The target is a 4Fe-4S ferredoxin-type domain-containing protein from Oxalicibacterium.

Target sequence: MNTLQYLENIRRAAMKTHRETYRGWPLQVTARLCSENKDCEDCHYCPLIVVTEQQSIGFRELEVCCDRGYCSVDECVNAGIALAHQFIDCRV

Starting nanobody, numbered sequentially along the chain: EVQLVESGGGQVETGGSLRLSCQASGSTFSRLIAAWFRQRPGKEREFVATISRSGSSTTYGSSVKGRFTISRDNAKSTVYLQMNSLKPEDTAVYYCYAQRRIFESWGQGTQVTVSS

Folding the sequences together gives this model.
């Protein structure tokens, strides 16, 4: 796969991935198709939320659950970020 | 790894029908959520339809609901999109999509052109 085709494939995937470190915890939010029906029409994007917890030896990846679907990729990612922040805030 | 190959695209008149097929290979297809997306000229890629792993649950974009039907045949590792009552605004490149947990795969796309 050449570089131009790789970049086009990323755009076609359009399942926006956000990465940041929040209060020392790495987190990643990816928009995915929901496995189940959601509250409103066209609300078929669900955030895949993974936070990384530092341990005494190594680290542990934790998935933050979300039962709600979102109607756009941007809404989905923004909601996932907020949930990840809330999850981390409750543990620091 | 899953490879997806679309077929069935082409040119059709307004009001016509087309059936798209997407052949999956490389992984156990019955474990994948499958979907169709499209990119219309000058527009962002948009969701068209999705189908659960067993085929028991389907969801459609509002612009195609009632006109398009997604289906799957797990024995043949194939996903279909039946497109009826086609309109010029359905002109787009249609992409097959599959996902399993954190992994996803896209097909190369097939052009559908609906003439007036």
């Amino acid at each position: 796969m050449n570089t131009l085709q790789y970049l086009e494939n990323i755009r076609r995937a359009a399942m926006k991935t956000h990465r940041e470190t929040y209060r020392g915890w790495p987190l990643q939010v990816t928009a995915r198709l929901c496995s189940e029906n959601k509250d409103c029409e066209d609300c078929h994007y669900c955030p895949l939320i993974v936070v990384t917890e530092q341990q005494s030896i190594g680290f542990r990846e934790l998935e933050v659950c979300c039962d709600r679907g979102y109607c756009s990729v941007d809404e989905c990612v923004n909601a996932g970020i907020a949930l990840a922040h809330q999850f981390i805030d409750c543990r620091v | 790894e899953v490879q997806l190959v679309e077929s069935g695209g082409g040119q059709v008149e307004t009001g016509g029908s087309l059936r798209l097929s997407c052949q999956a290979s490389g992984s156990t297809f019955s474990r994948l959520i499958a979907a169709w997306f499209r990119q219309r000229p000058g527009k962002e890629r948009e969701f068209v339809a999705t189908i659960s792993r067993s085929g028991s649950s389907t969801t459609y974009g509002s612009s195609v609901k009632g006109r398009f039907t997604i289906s799957r045949d797990n024995a043949k590792s194939t996903v279909y999109l039946q497109m009826n009552s086609l309109k010029p605004e359905d002109t787009a490149v249609y992409y097959c999509y599959a996902q399993r947990r954190i992994f996803e795969s896209w097909g190369q796309g097939t052009q559908v052109t609906v003439s007036s």

All structures here are models, and the binding effects estimated from them have not been tested by experiment.

Trial 1 mutates Ile102 to Phe in the binder's CDR3, and predicted affinity is higher. Both side chains rest against target Leu48, while the backbone of binder Arg100 gains a hydrogen bond to target Arg32. The broader aromatic ring may cover the leucine better or help settle the loop. This variant becomes the working design.

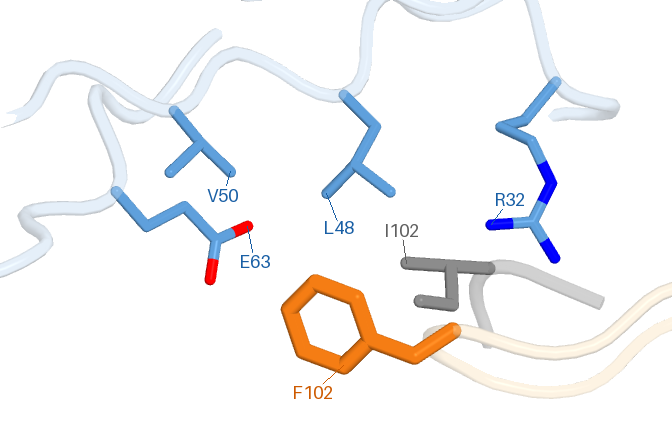
Ile102 to Phe, with the old side chain in gray, the new one in orange, and target Arg32, Leu48, Val50 and Glu63 in blue. Here and below, any dashes link polar atoms that lie close in one sampled model; only those that persist from model to model count as bonds in the text.

Trial 2 combines Gln99 to Glu, Arg101 to Gly, Phe102 to Ile and Glu104 to Asp, all in CDR3. The variant is far inferior by the score, and no reliable binding arrangement emerges. The mutations touch every salt bridge this loop makes, from Arg101 to target Glu63 and from Glu104 to target Arg32, along with Gln99's hydrogen bond to that arginine. Their effects cannot be separated.

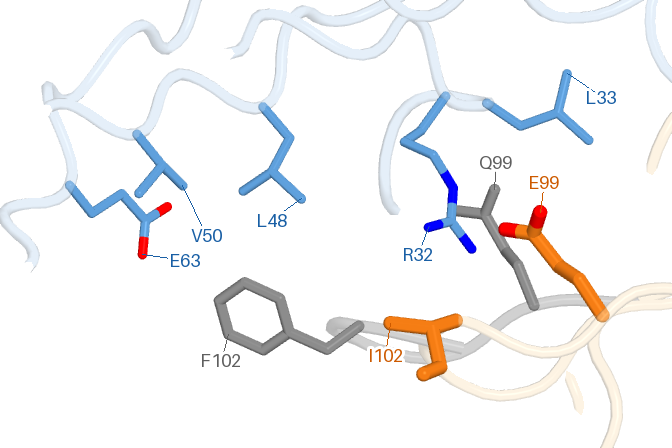
Phe102 to Ile and Gln99 to Glu, with target Arg32, Leu33 and Leu48.

Trial 3 makes Arg31 to Asn in CDR1, with Arg101 to Gly, Phe102 to Ile and Glu104 to Asp. Predicted affinity is lower. The binder shifts, and the backbone bond to target Arg32 passes from Arg100 to Gly101 and Ile102. Glycine cannot pair with target Glu63, and the shorter Asp104 only grazes Arg32, so lost salt bridges may contribute. Binder position 31 makes no steady contact in either form.

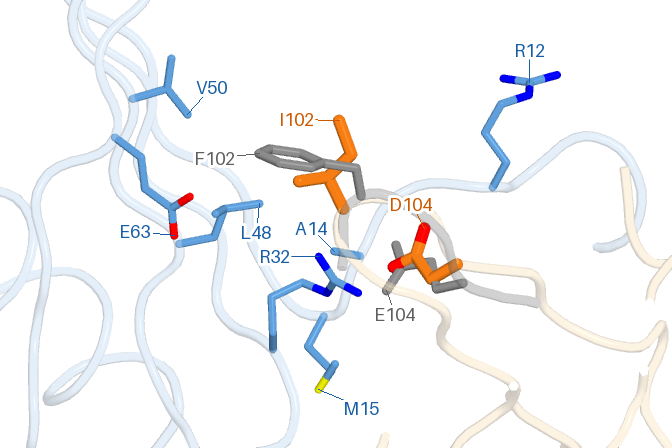
Phe102 to Ile and Glu104 to Asp, with target Met15, Arg32 and Leu48.

In trial 4, Thr50 to Ser in CDR2 accompanies Tyr97 to Ile, Gln99 to Tyr and Arg101 to Asn in CDR3. Predicted affinity is much lower, and the binder cannot be placed with confidence. In the working design, Tyr97 covers target Met15 and Leu33, and Gln99 hydrogen-bonds to target Arg32 and the Leu33 backbone. Removing one ring and adding another nearby may spoil this fit.

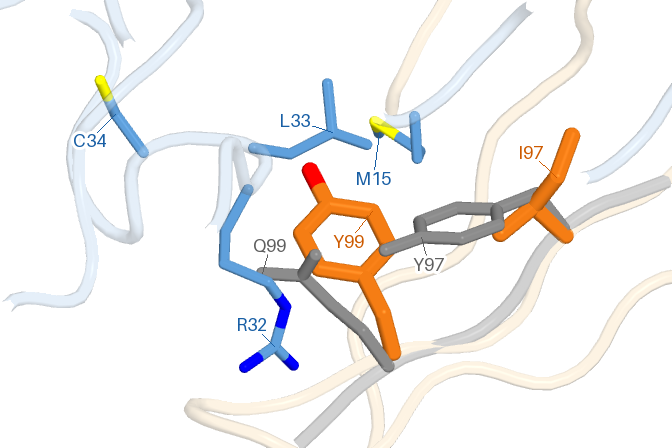
Gln99 to Tyr and Tyr97 to Ile, overlaid on the earlier pose beside target Met15, Arg32 and Leu33.

Trial 5 tests Gln99 to Glu alone, which is inferior by the score. Glutamate keeps the packing against target Arg32 and Leu33 and the bond to the Leu33 backbone, but loses the hydrogen bond to Arg32. Binder Thr59 and Phe103 also lose their bonds to target Asn37 and Arg32, respectively, and new packing on target Leu48 and Val50 apparently does not compensate. Placing an acid near an arginine does not guarantee a salt bridge.

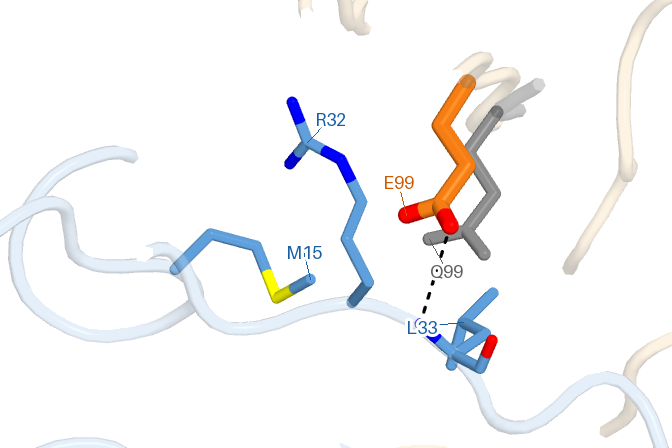
Gln99 to Glu, with target Met15, Arg32 and Leu33.

Trial 6 brings together Ile33 to Glu in CDR1, Ser57 to Lys in CDR2, Gln99 to Glu and Glu104 to Lys. The result is superior by the score. Glu104's salt bridge to target Arg32 disappears and the binder repositions. Lys104 now lies against target Met15 and Thr30 and hydrogen-bonds to Thr30 and the backbone of target Ala31. Lysine suits such a site because its hydrocarbon stem can pack while its amine donates hydrogen bonds.

Binder Phe102 also reaches target Thr17, although binder Lys65 loses its salt bridge to target Glu41 and the CDR3 backbone releases Arg32. The new Glu33 gives up isoleucine's contact with target Ser35, and Lys57 only brushes the surface. Lys104 is thus a plausible contributor, but it is not isolated. All four mutations enter the working design, including the Glu99 that was unfavorable alone.

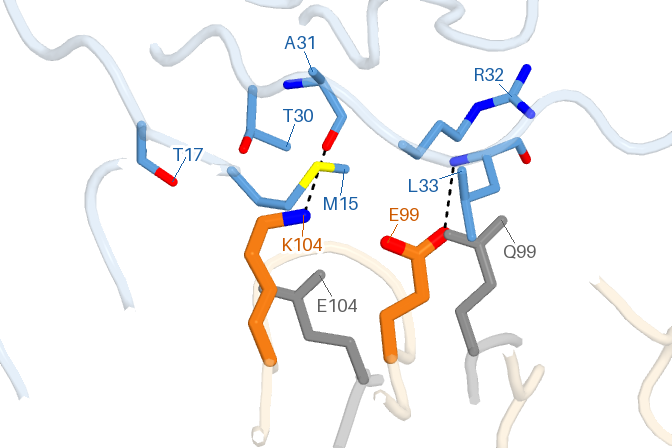
Glu104 to Lys and Gln99 to Glu, with target Met15, Thr30, Ala31 and Arg32.

With Phe102 to Leu in trial 7, predicted affinity is much lower. The phenylalanine ring by now spans target Thr17, Gln28, Thr30, Leu48 and Val50, whereas the leucine variant has no dependable pose. Hydrophobicity alone seems insufficient on this patch, which may need a broad, flat side chain.

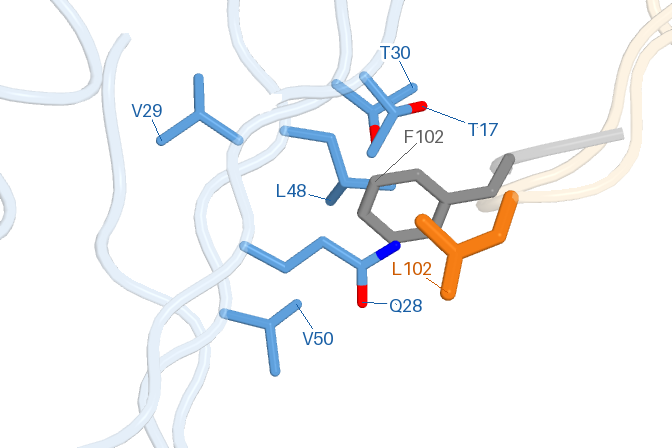
Phe102 to Leu, with target Thr17, Gln28, Thr30, Leu48 and Val50.

Trial 8 introduces Glu33 to Thr and Ala34 to Met in CDR1, Arg53 to Ser in CDR2, and Arg101 to Gly. Predicted affinity is higher. Arg101 had packed against target Leu48 and paired with target Glu63, while glycine makes only glancing contact, yet neighboring Phe102 extends its packing to target Val29. Glycine's flexibility may let the ring seat more fully. Binder Thr33 scarcely meets target Leu33, and binder positions 34 and 53 make no steady contact, but indirect effects remain possible. All four mutations are carried forward.

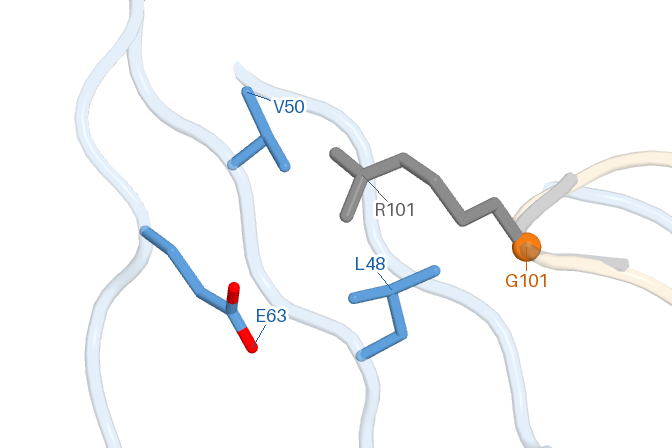
Arg101 to Gly, with target Leu48, Val50 and Glu63.

Trial 9 applies Arg31 to Asp, Glu99 to Gln, Phe102 to Ile and Lys104 to Asp, and is far inferior by the score. Gln99 keeps the contacts of glutamate, but Ile102 retains only target Leu48 from the ring's patch, and Asp104 loses the bonds to target Thr30 and Ala31. The binder shifts, gaining CDR2 contacts with target Glu36 while its Ser62 lets go of target Glu41 and Asp42. The CDR3 losses are the likeliest cause.

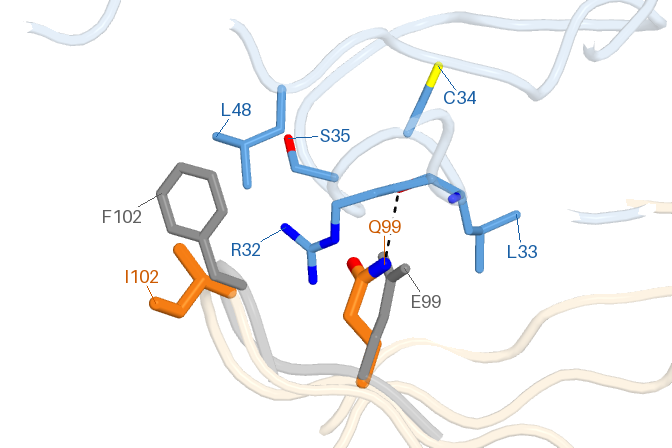
Phe102 to Ile and Glu99 to Gln, with the old binder overlaid on the new pose beside target Arg32, Leu33 and Leu48.

The mutations of trial 10 are Thr50 to Val, Lys57 to Leu, Tyr97 to His and Phe102 to Ser. Predicted affinity is far lower, and the modeled complex is uncertain. Thr50 had rested on target Leu33, Tyr97 on Met15 and Leu33, and Phe102 on the patch around Leu48. Exchanging both large rings for smaller, more polar groups probably removes important packing.

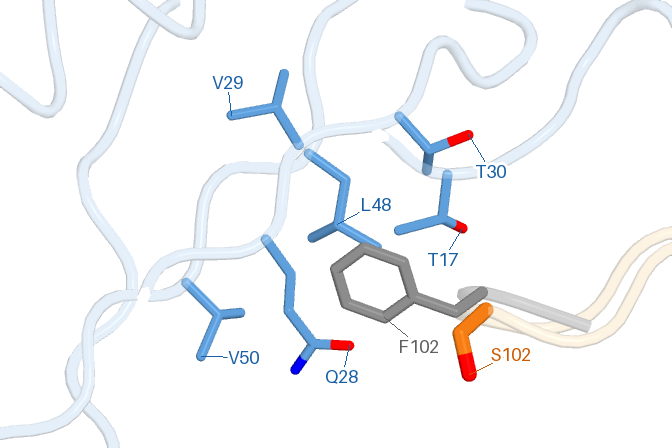
Phe102 to Ser, overlaid on the earlier pose beside target Thr17, Thr30, Leu48 and Val50.

Trial 11 changes only Tyr97 to Ser. By the score it is greatly inferior, and no trustworthy pose is found. Serine keeps a hydroxyl but lacks the ring that lay against target Met15 and Leu33, suggesting that these nonpolar side chains need a large partner to bury them.

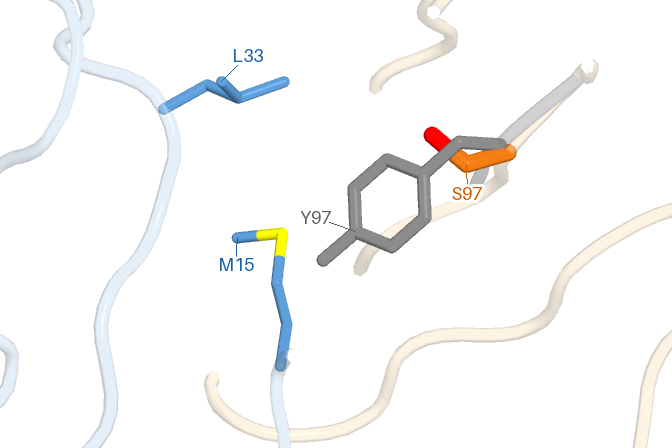
Tyr97 to Ser, overlaid on the earlier pose beside target Met15 and Leu33.

Trial 12 restores starting residues through Met34 to Ala, Gly101 to Arg, Phe102 to Ile and Lys104 to Glu. Predicted affinity is much lower. Arg101 and Ile102 merely skim the target. Glu104 finds a salt bridge with target Lys16 but lacks lysine's contacts with target Met15, Thr30 and Ala31. The new charge pair appears to be poor compensation for the lost packing and hydrogen bonds.

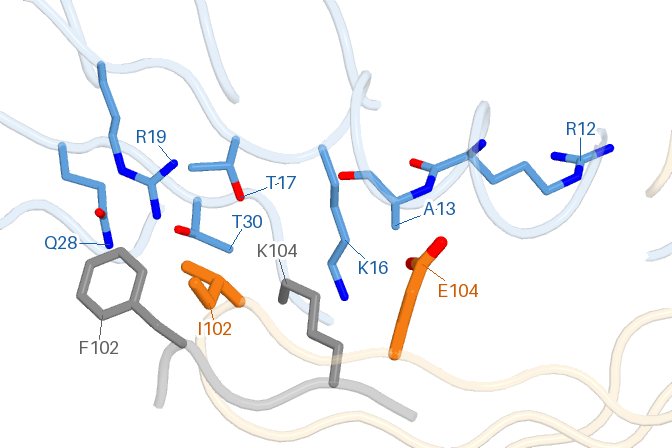
Phe102 to Ile and Lys104 to Glu, with target Lys16, Gln28 and Thr30.

In trial 13, Met34 to Ile, Arg100 to Lys, Phe102 to Ile and Lys104 to Asp give a variant that is far inferior by the score. Its placement on the target is unresolved. Binder Met34 and Arg100 had no steady target contacts, so suspicion falls on the loss of the Phe102 ring and the Lys104 hydrogen bonds.

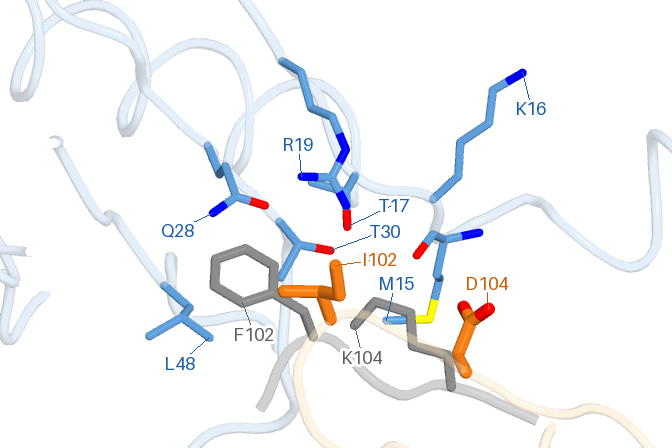
Phe102 to Ile and Lys104 to Asp, overlaid on the earlier pose beside target Met15, Thr30 and Leu48.

Trial 14 joins Arg31 to Ser with Gly101 to Arg, Phe102 to Ile and Lys104 to Glu. Predicted affinity is far lower. Binder position 31 still has no steady contact, Ile102 packs only against target Leu48, and Glu104 hardly reaches target Met15. The three CDR3 mutations are shared with trial 12, which points to them as a group.

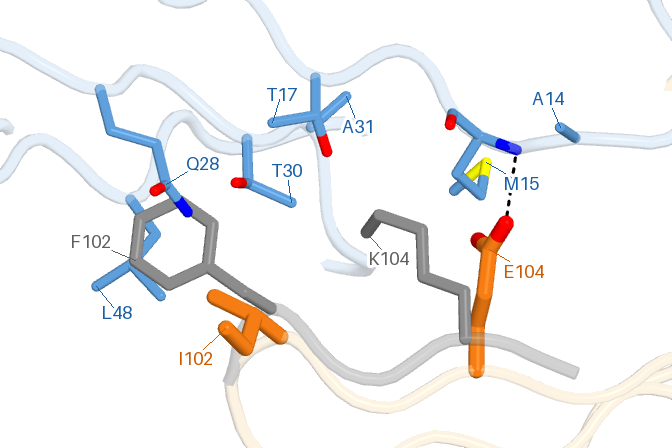
Phe102 to Ile and Lys104 to Glu, with target Met15, Thr30, Ala31 and Leu48.

Trial 15 comprises Thr33 to Trp, Lys57 to Gln, Tyr97 to Phe and Glu99 to Gly. It is greatly inferior by the score and yields no convincing complex. Glycine removes a side chain that lay against target Arg32 and Leu33, and tryptophan may crowd the same region. With these changes alongside, the trial cannot show whether Tyr97 needs its hydroxyl.

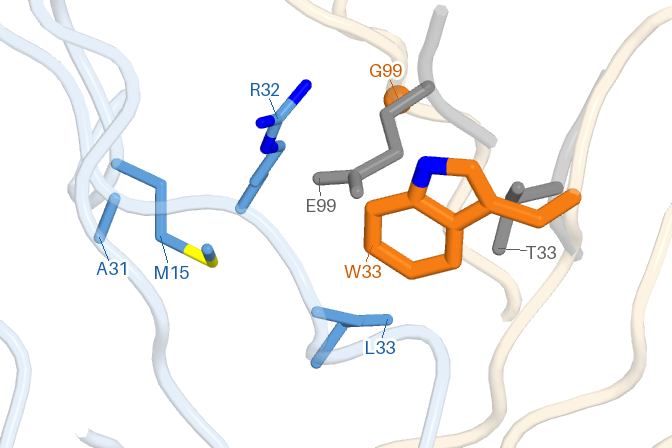
Glu99 to Gly and Thr33 to Trp, overlaid on the earlier pose beside target Met15, Arg32 and Leu33.

Trial 16 makes the single mutation Gly101 to Leu, and predicted affinity is much lower. Glycine lightly touches target Thr30 and Leu48, and leucine just grazes Leu48, so the contacts do not explain the drop. The loop may favor a backbone shape that glycine adopts more easily, although earlier working designs accommodated arginine here.

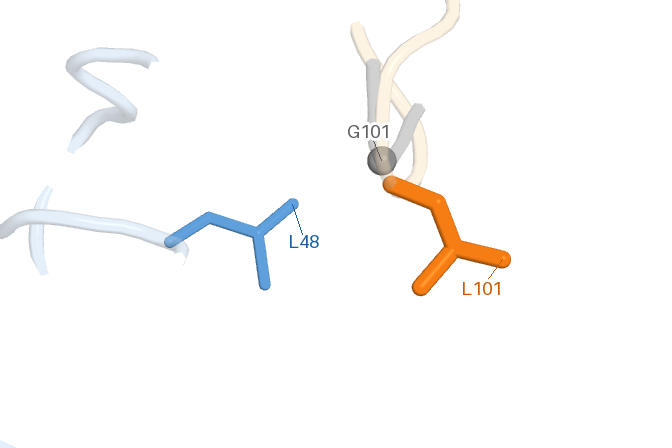
Gly101 to Leu, with target Leu48.

Phe102 to Asp, in trial 17, is far inferior by the score. No well-defined pose remains. A short, charged side chain replaces the ring over target Leu48, Val50 and their neighbors, probably sacrificing packing while adding a carboxylate that is costly to bury.

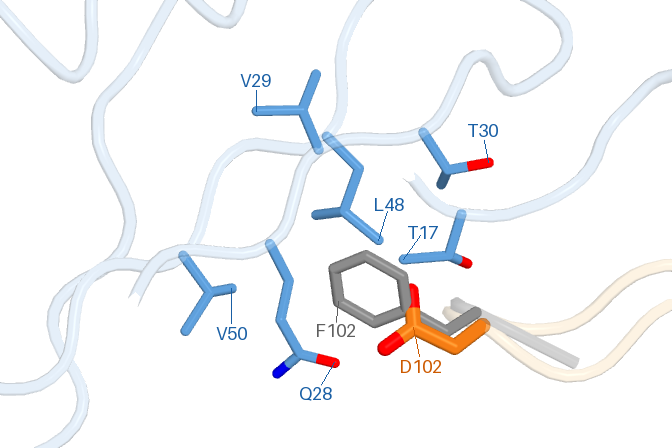
Phe102 to Asp, overlaid on the earlier pose beside target Val29, Thr30, Leu48 and Val50.

Trial 18 combines Ala35 to Asp in CDR1, Thr59 to Ile in CDR2, Tyr97 to Glu and Phe102 to Leu. Predicted affinity is much lower, with no reliable arrangement of the chains. Both new acids replace residues near the nonpolar target Leu33, and isoleucine lacks the hydroxyl for Thr59's bond to target Asn37. Phe102 to Leu was already very costly alone in trial 7, so the share of the others is unknown.

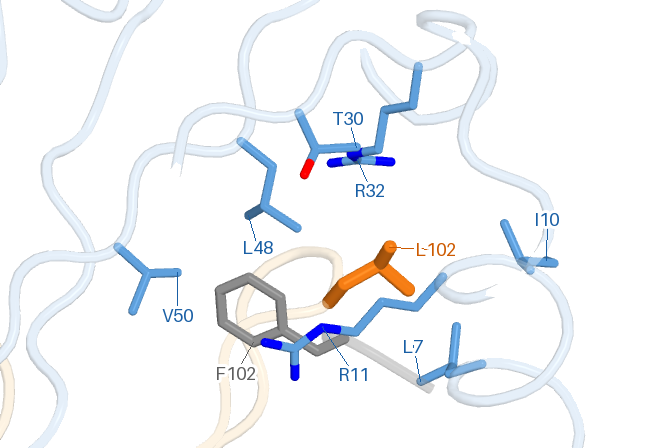
Phe102 to Leu, with target Thr30, Arg32, Leu48 and Val50.

The best design overall is the working design from trial 8, whose predicted affinity is far higher than that of the starting nanobody. Its net mutations are Ile33 to Thr, Ala34 to Met, Arg53 to Ser, Ser57 to Lys, Gln99 to Glu, Arg101 to Gly, Ile102 to Phe and Glu104 to Lys.

Final sequence: EVQLVESGGGQVETGGSLRLSCQASGSTFSRLTMAWFRQRPGKEREFVATISSSGSKTTYGSSVKGRFTISRDNAKSTVYLQMNSLKPEDTAVYYCYAERGFFKSWGQGTQVTVSS

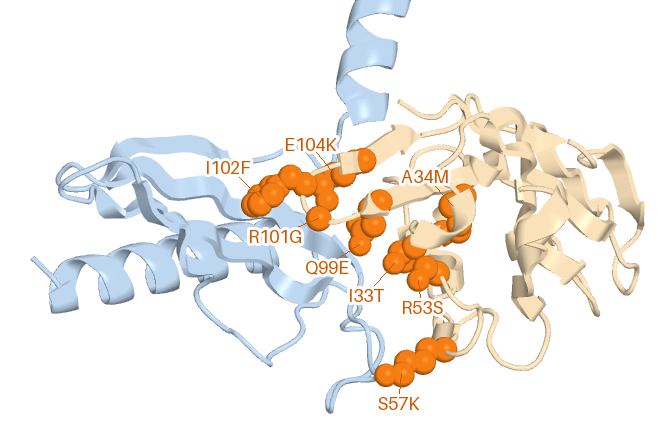
The final complex, with the target in pale blue, the binder in pale orange and side chains that differ from the start as orange spheres.

For this target, the predictions favor a CDR3 with two aromatic anchors: Tyr97 over target Met15 and Leu33, and Phe102 across target Thr17, Gln28, Val29, Thr30, Leu48 and Val50. Single mutations support both, and also favor glycine over leucine at binder position 101. At position 104, they lean toward lysine, a long hydrogen-bond donor that reaches target Thr30 and Ala31, though only when the evidence is widened to combined mutations. At position 99, both glutamine and glutamate pack against target Arg32 and bond to the Leu33 backbone, with no evidence that the charge helps.

Around this core, the modeled interface uses binder Phe37, Phe47 and Thr50 to enclose target Leu33, and Trp106 to cover target Met15. The small polar Thr59 and Ser62 bond to target Asn37 and Asp42, respectively. The predictions disfavor smaller or charged replacements for either aromatic anchor, and combinations that return an acid to position 104. In this series, they favor broad packing and well-placed hydrogen bonds even at the expense of salt bridges.